The site on this Sphingopyxis toxin poses a mixed chemical problem. It is a largely helical surface where aliphatic and aromatic side chains lie among acidic and basic ones, so a binder has to cover greasy patches without stranding charges. The binder is a nanobody (VHH), and both chains are numbered sequentially, without an antibody numbering scheme.

Toxin sequence, possibly a single domain: MTRYTLSPAAKHDITEIWLYTADQWGVDQADEYVRQIEDNLYKVAVGLRIAQPFDRHWKIRSGHHLCVFSKAADHKIHVIRILHERMDIPSQERP

Starting nanobody: DVQLQESGGGSVQAGGSLTLSCTASGLVSRLGRIGWYRQAPGKERELIATIFRSGPIYYKDSVQGRFIITRDNTGDNTKSTVTLQMNRLKPEDTAVYYCNTYEGFFGPETWGQGTRVTVSS

The predicted pose of the binder on its target:
């Protein structure tokens, strides 16, 4: 059962993370790193991990990245961005 | 409920070209990436090219510039076709080539049965 969704920007973010990781450390490491991001998103969605407030949203760290998300109905989360930990996170952009 | 069918393998002389096709059928709108692995005799299976649903492409260094992966996104939500055009083939490219896909970004993998490519000198 899906407990989260990814915005178009977040889908692009995770794809770029995979590509960078694969280029630097190989495909197996990229797959593992992205699985870890998913595990942490799942844990937040089911209440096994507590997120911090961030701007008008919430954030959680996974490795060297921050997942920025909002809470949706039915105990799901909507991931807005997945950004490197040393980057400022822009104001939420919605079409 | 995604199924993969590869085609296009065969034998070719060095310097030649082959085009492999992978047709994904079923609920293809949920696929996050479709790509090609290969396994040469006595070697580990390796990812050589993949294309993400959002558009970005990965190539392994050994095939970059020679292989071209493309995706045909016709309006049929039940099929997606990815092709691998392999140019300037070398004997080292001899392998069984496998199509592979993920459901979503994190879902389970699906593998094709493989198609053999033989490049003779």
């Amino acid at each position: 059962m899906t407990r989260y969704t990814l915005s178009p920007a977040a889908k692009h973010d995770i794809t770029e993370i995979w590509l960078y990781t694969a280029d630097q450390w190989g495909v197996d490491q990229a797959d593992e790193y992205v699985r870890q991001i998913e595990d942490n998103l799942y844990k937040v969605a089911v209440g096994l991990r507590i997120a911090q407030p961030f701007d008008r949203h919430w954030k959680i760290r996974s490795g060297h990245h921050l997942c920025v998300f909002s809470k949706a109905a039915d105990h799901k989360i909507h991931v807005i961005r997945i950004l490197h930990e040393r980057m400022d996170i822009p104001s939420q952009e919605r079409p | 409920d995604v199924q993969l069918q590869e085609s296009g393998g065969g034998s070719v002389q060095a310097g030649g070209s082959l085009t492999l096709s992978c047709t994904a059928s079923g609920l293809v709108s949920r696929l996050g990436r479709i790509g090609w692995y290969r396994q040469a005799p006595g070697k580990e299976r390796e990812l050589i090219a993949t294309i993400f649903r959002s558009g970005p492409i990965y190539y392994k260094d050994s095939v970059q510039g020679r292989f071209i992966i493309t995706r045909d996104n016709t309006g049929d939500n039940t099929k997606s076709t990815v092709t691998l055009q392999m140019n300037r083939l070398k004997p080292e490219d001899t392998a069984v080539y496998y199509c592979n896909t993920y459901e979503g970004f994190f879902g389970p993998e699906t593998w094709g049965q493989g198609t053999r490519v033989t490049v003779s000198s």

Nothing here is measured: all structures and outcomes are computed predictions. Mutations are always in the nanobody, and each design is built on and compared with the reference, meaning the best design so far.

## Design 1: T50D/S54G

T50D/S54G is expected to give a much weaker binder. In CDR2, Thr50 grazes the toxin's Trp18 and Ser54 its Thr15, but the variant cannot be placed reliably. A carboxylate beside the indole may be costly, as may glycine's flexibility.

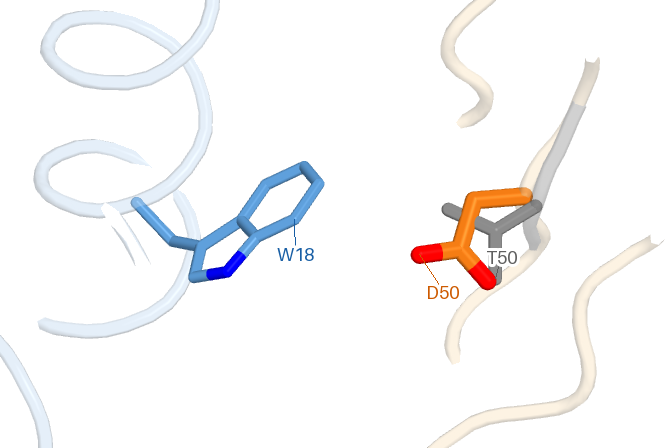
T50D laid onto the earlier pose near toxin Trp18, with the old side chain gray, the new one orange and the toxin blue. Throughout, dashed lines are the polar contacts of just the one model drawn; the text follows the consensus of the predictions, so the two can differ.

## Design 2: F52Q/Y102K/F106M

With F52Q/Y102K/F106M, a much weaker binder is predicted. Phe52 in CDR2 covers the toxin's Thr15, Trp18 and Leu19. In CDR3, Tyr102 skims its Asp31 and Arg35, while Phe106 lies against its Tyr4, Ile14, Val34 and Glu38. Removing all three rings leaves no dependable binding mode, plausibly through lost hydrophobic packing.

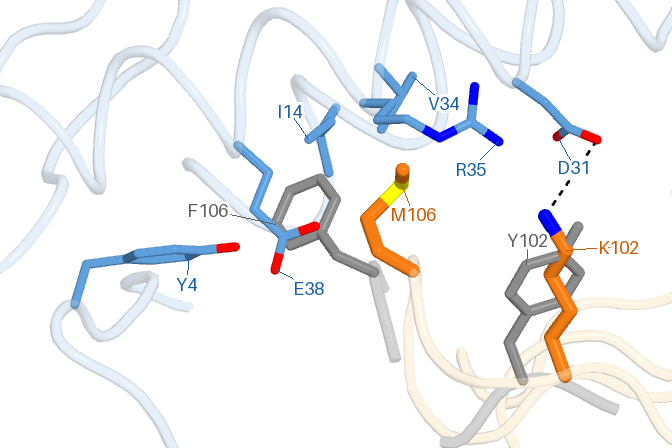
F106M and Y102K with toxin Tyr4, Ile14, Asp31, Val34, Arg35 and Glu38.

## Design 3: S54L

S54L alone is expected to make a much weaker binder. Serine only brushes the toxin's Thr15, yet leucine leaves the docking uncertain. This polar spot may not accommodate a bulky hydrocarbon.

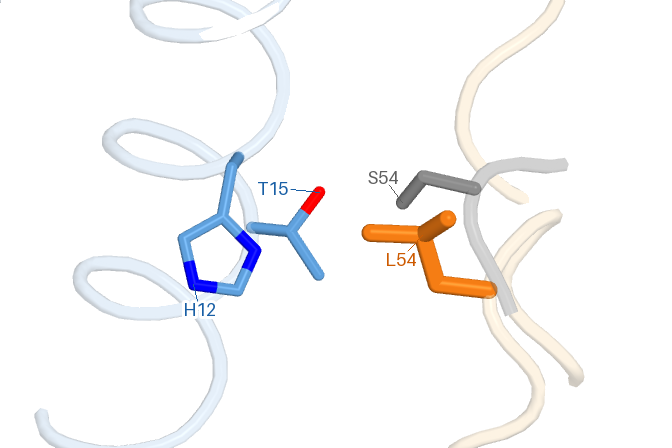
S54L beside toxin His12 and Thr15.

## Design 4: R33K/S54D

The prediction for R33K/S54D is a weaker binder. Arg33 in CDR1 rests against the toxin's Trp18 and forms a salt bridge with its Asp31. Lysine keeps the charge but lacks the flat guanidinium group. With Ser54's light contact also altered, no trustworthy pose emerges.

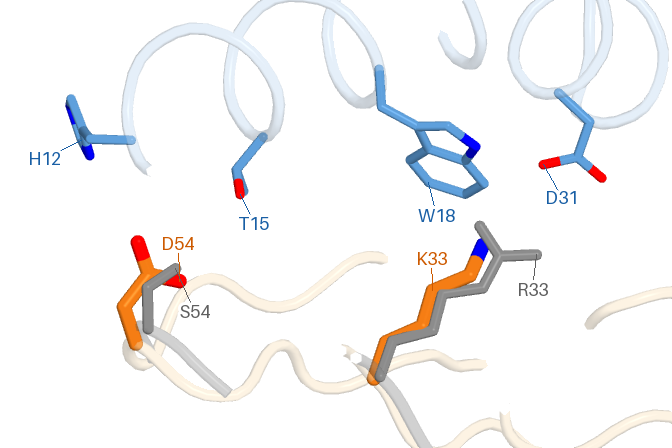
R33K and S54D with toxin His12, Thr15, Trp18 and Asp31.

## Design 5: S54D

By itself, S54D is expected to yield a stronger binder, and it becomes the reference. Position 54 trades a light touch on the toxin's Thr15 for one on its Lys11, where a negative charge plausibly helps. Phe106 also gains contact with toxin Arg35. This points to R33K as the liability in design 4.

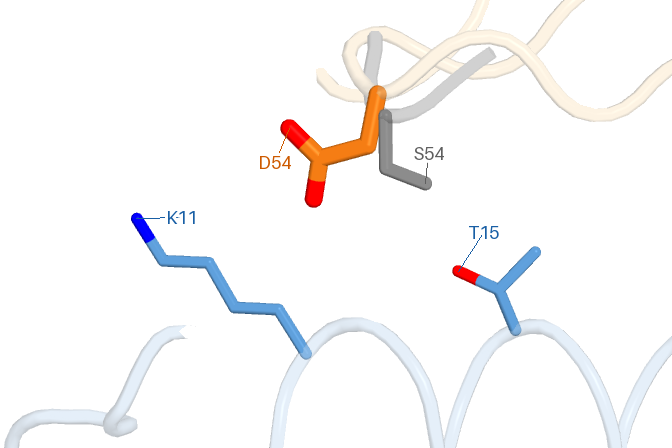
S54D near toxin Lys11 and Thr15.

## Design 6: F52L/Y102R/F106I

A much weaker binder is expected from F52L/Y102R/F106I. Leu52 keeps the toxin's Thr15 and Trp18 and reaches its Leu19. However, Arg102 lacks tyrosine's hydrogen bond to toxin Asp31, and Ile106 leaves toxin Ile14, Val34 and Glu38, touching Asp31 and Arg35 instead. The CDR3 losses look the likelier cause.

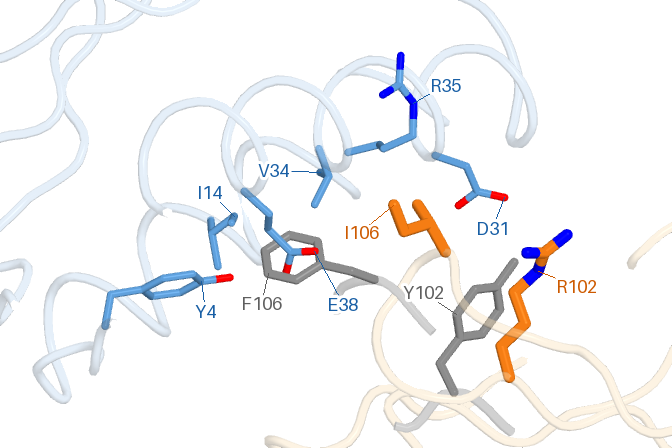
F106I and Y102R with toxin Ile14, Asp31, Val34, Arg35 and Glu38.

## Design 7: P56S/G104S

P56S/G104S is expected to bind about as well as the reference, which stays. The nanobody docks differently: CDR2 position 56 exchanges packing against the toxin's Thr15 for a hydrogen bond to its Lys43. In CDR3, Ser104 grazes toxin Arg35 and Glu38, where glycine had no steady partner.

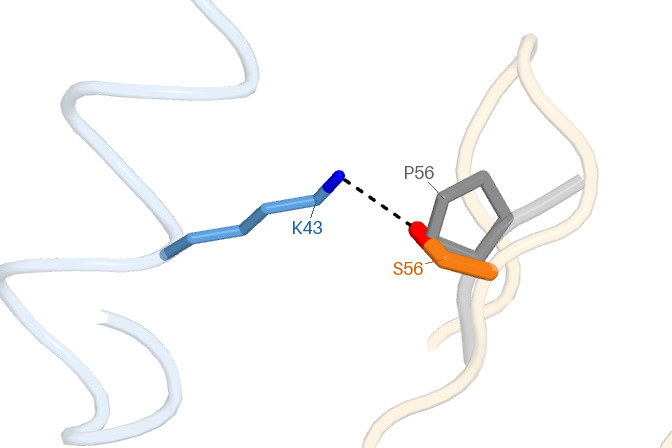
P56S near toxin Lys43, with the old binder laid onto the new pose.

## Design 8: R33S/T50A/Y58A

R33S/T50A/Y58A comes out as a weaker binder in the prediction. All three original side chains touch the toxin's Trp18, with Arg33 also pairing with its Asp31 and CDR2's Tyr58 reaching its Val27. Trimming them probably dismantles the cradle around the indole. The nanobody relocates, putting Ser33 near toxin Asp39 and Tyr42, and Ala58 against toxin Leu48.

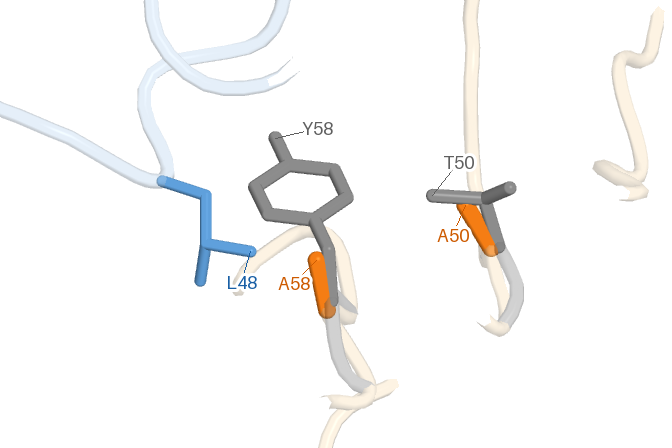
Y58A and T50A with toxin Leu48, the old binder laid onto the new pose.

## Design 9: G32F/F105A

G32F/F105A is expected to be a stronger binder and takes over as the reference. Unlike glycine, Phe32 in CDR1 lightly meets the toxin's Lys11, Ile14 and Thr15. CDR3 gives up a ring that covered toxin Ile14, Thr15 and Val34, leaving only light contacts from Ala105. One ring may be making room for the other. Phe106 gains toxin Leu6 and Leu41, although its Arg35 contact and the Arg33 salt bridge disappear.

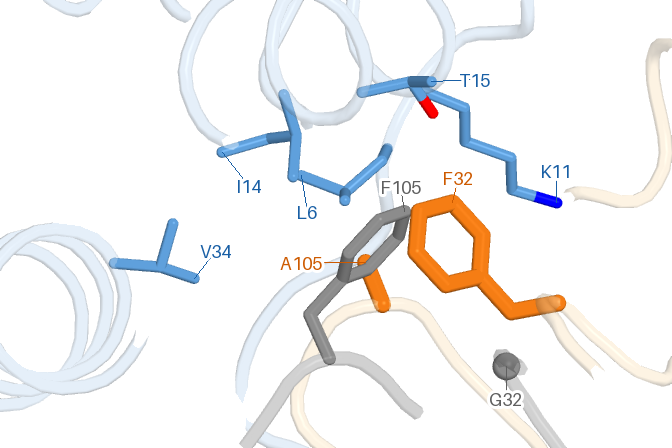
F105A and G32F with toxin Leu6, Lys11, Ile14, Thr15 and Val34.

## Design 10: P56D/Y58H

For P56D/Y58H, expect a much weaker binder. Pro56 covers the toxin's Thr15 and Leu19, and Tyr58 its Trp18, Ala22 and Val27. The more polar replacements land elsewhere: Asp56 forms a salt bridge with toxin Lys43, while His58 hydrogen-bonds to the toxin's Val46 backbone and touches its Leu48. These apparently cannot repay the lost nonpolar packing.

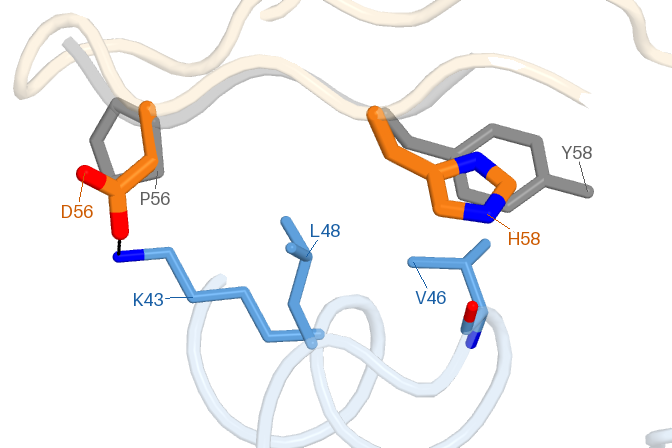
Y58H and P56D with toxin Lys43, Val46 and Leu48, the old binder laid onto the new pose.

## Design 11: F52I/F106V

F52I/F106V is predicted to be a much weaker binder. Ile52 retains phenylalanine's partners, but Val106 has no steady contact where the ring spanned the toxin's Tyr4, Leu6, Ile14, Val34, Ile37, Glu38 and Leu41. Valine is probably too short. The pose shifts, and the return of the Arg33 salt bridge does not compensate.

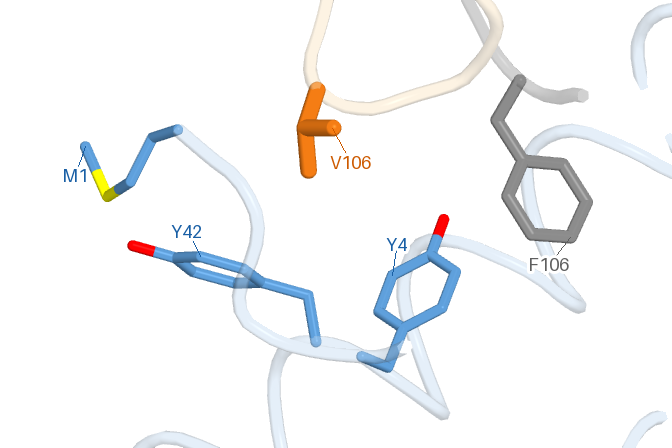
F106V with toxin Met1, Tyr4 and Tyr42, the old binder laid onto the new pose.

## Design 12: R30S/D54V/F106Y

R30S/D54V/F106Y gives what is expected to be a much weaker binder. Arg30 in CDR1 has no regular partner, but valine cannot reproduce Asp54's hydrogen bond to the toxin's His12, and Tyr106 would bring a hydroxyl into a largely nonpolar patch. Either could explain the absence of a credible pose.

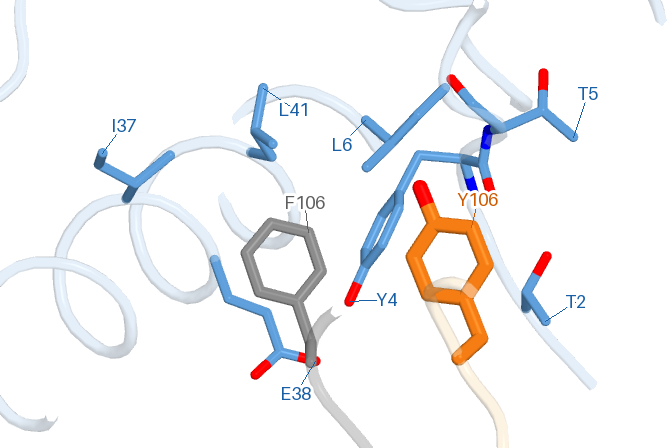
F106Y laid onto the earlier pose among toxin Tyr4, Leu6, Ile37, Glu38 and Leu41.

## Design 13: T50A/D54P/Y58V

Modelling suggests T50A/D54P/Y58V is a much weaker binder, with no settled docking. Shrinking Thr50 and Tyr58 would uncover part of the toxin's Trp18, while Pro54 removes the hydrogen bond to its His12 and may distort CDR2.

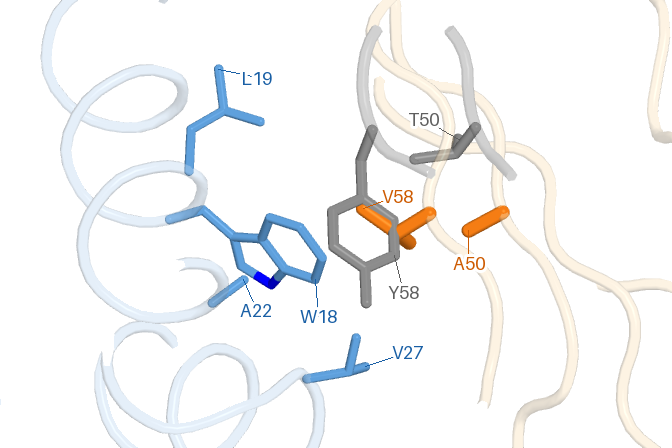
Y58V and T50A with toxin Trp18, Leu19, Ala22 and Val27.

## Design 14: R53F/P56A

R53F/P56A is expected to produce a stronger binder and is the new reference. Arg53 in CDR2 has no lasting contact, whereas Phe53 lies against the toxin's Lys11 and His12. A neutral ring plausibly suits these neighbours better than another positive charge. Ala56 touches toxin Thr15 and Leu19 more lightly than proline, and Phe32 settles against toxin Lys11.

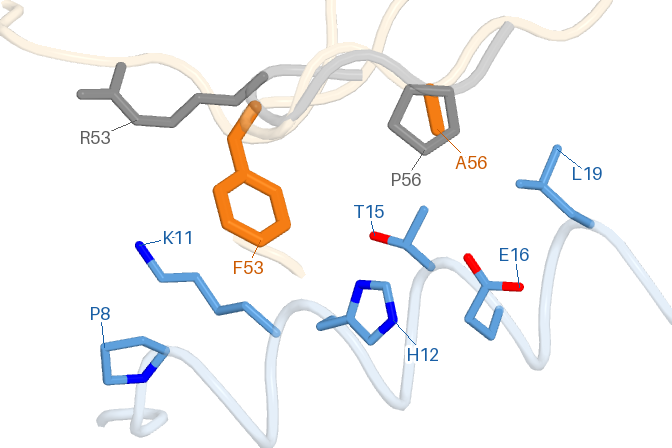
P56A and R53F with toxin Lys11, His12, Thr15 and Leu19.

## Design 15: F53I/F106T

The expectation for F53I/F106T is a much weaker binder. In a shifted pose, Ile53 keeps the toxin's Lys11 but loses its His12. Thr106 abandons the patch around toxin Leu6, Ile14 and Val34 for its Tyr42. These smaller, branched side chains seem unable to replace the rings.

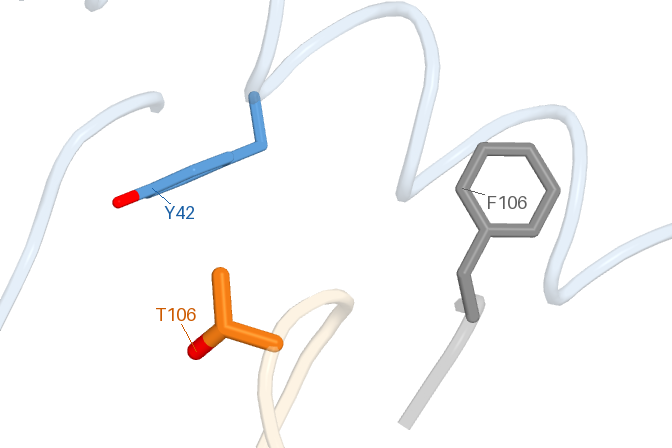
F106T near toxin Tyr42, with the old binder laid onto the new pose.

## Design 16: F32E/R33V/I57M

F32E/R33V/I57M is expected to be a much weaker binder and has no convincing pose. It removes Phe32's ring from the toxin's Lys11, along with Arg33's hold on its Trp18 and Asp31. CDR2's Ile57 only skims toxin Leu19, so the CDR1 mutations are the likelier culprits.

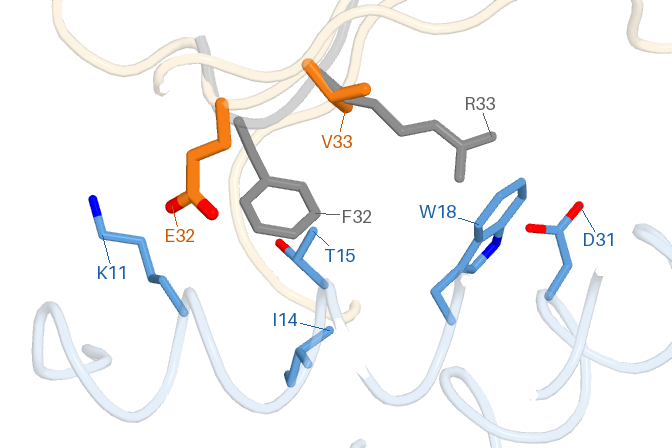
F32E and R33V laid onto the earlier pose near toxin Lys11, Ile14, Trp18 and Asp31.

## Design 17: R33K/D54L/F106R

R33K/D54L/F106R leads to a predicted much weaker binder that cannot be docked with confidence. It alters Arg33's pairing with the toxin's Asp31, removes Asp54's hydrogen bond to its His12 and puts a charge at Phe106's mostly greasy site. Their separate costs are unresolved.

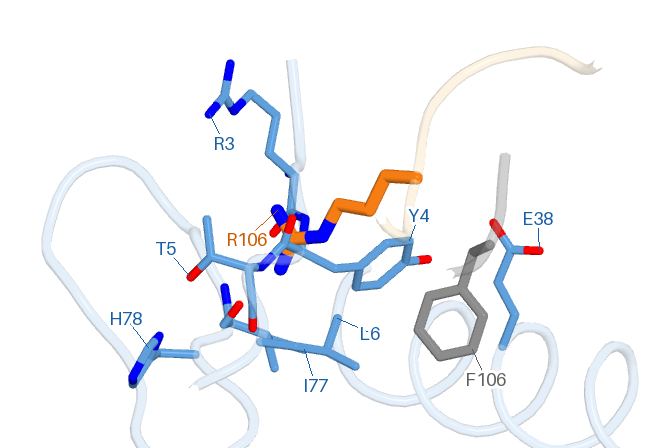
F106R laid onto the earlier pose near toxin Tyr4, Leu6 and Glu38.

## Design 18: G104S/P108K/E109H

With G104S/P108K/E109H, the nanobody is expected to be a stronger binder, and these mutations are kept. None of the original CDR3 residues has a steady contact. Ser104 now hydrogen-bonds to the toxin's Glu38, His109 brushes its Asp31, and Lys108 stays clear. Greater positive charge may suit this acidic stretch, but the pose also shifts: Phe32 moves from toxin Lys11 to Trp18 and Val34, and Phe53 exchanges toxin His12 for Leu6. No single mutation can take the credit.

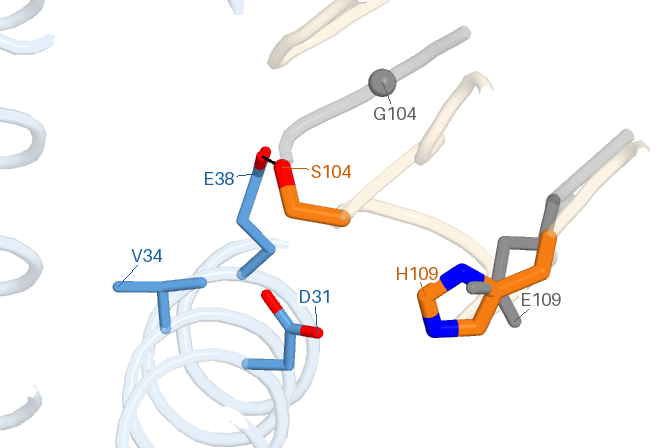
G104S and E109H with toxin Asp31, Val34 and Glu38, the old binder laid onto the new pose.

## What the toxin asks of a binder

Design 18 is the best overall, carrying G32F/R53F/S54D/P56A/G104S/F105A/P108K/E109H. It is expected to be a much stronger binder than the start, and its interface is modelled with confidence.

Final nanobody: DVQLQESGGGSVQAGGSLTLSCTASGLVSRLFRIGWYRQAPGKERELIATIFFDGAIYYKDSVQGRFIITRDNTGDNTKSTVTLQMNRLKPEDTAVYYCNTYESAFGKHTWGQGTRVTVSS

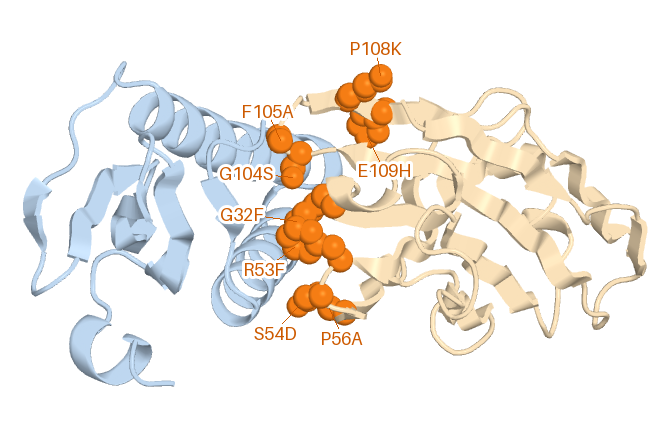
The final complex, with the toxin pale blue, the nanobody pale orange and side chains differing from the start as orange spheres.

The predictions favor surrounding the toxin's Trp18 with broad side chains: the nanobody's Phe32, Phe52, Tyr58, framework Leu47 and Arg33, which also pairs with toxin Asp31. Beside the toxin's Lys11, they favor a ring at position 53 and aspartate at 54, the latter hydrogen-bonding to toxin His12 and Thr15. In CDR3, the favored arrangement has Tyr102 bonding to the toxin's Asp31 backbone, with small Ser104 and Ala105 meeting its Glu38.

Phe106 is worth retaining, since every design replacing it is predicted to be much weaker. However, it never changes alone and is not among the final model's main contacts.

The predictions argue against lysine at 33, hydrophobic replacements at 54, and smaller or more polar side chains around the toxin's Trp18. Apart from S54D, S54L and, by comparison, R33K, these preferences rest on combined mutations and remain tentative.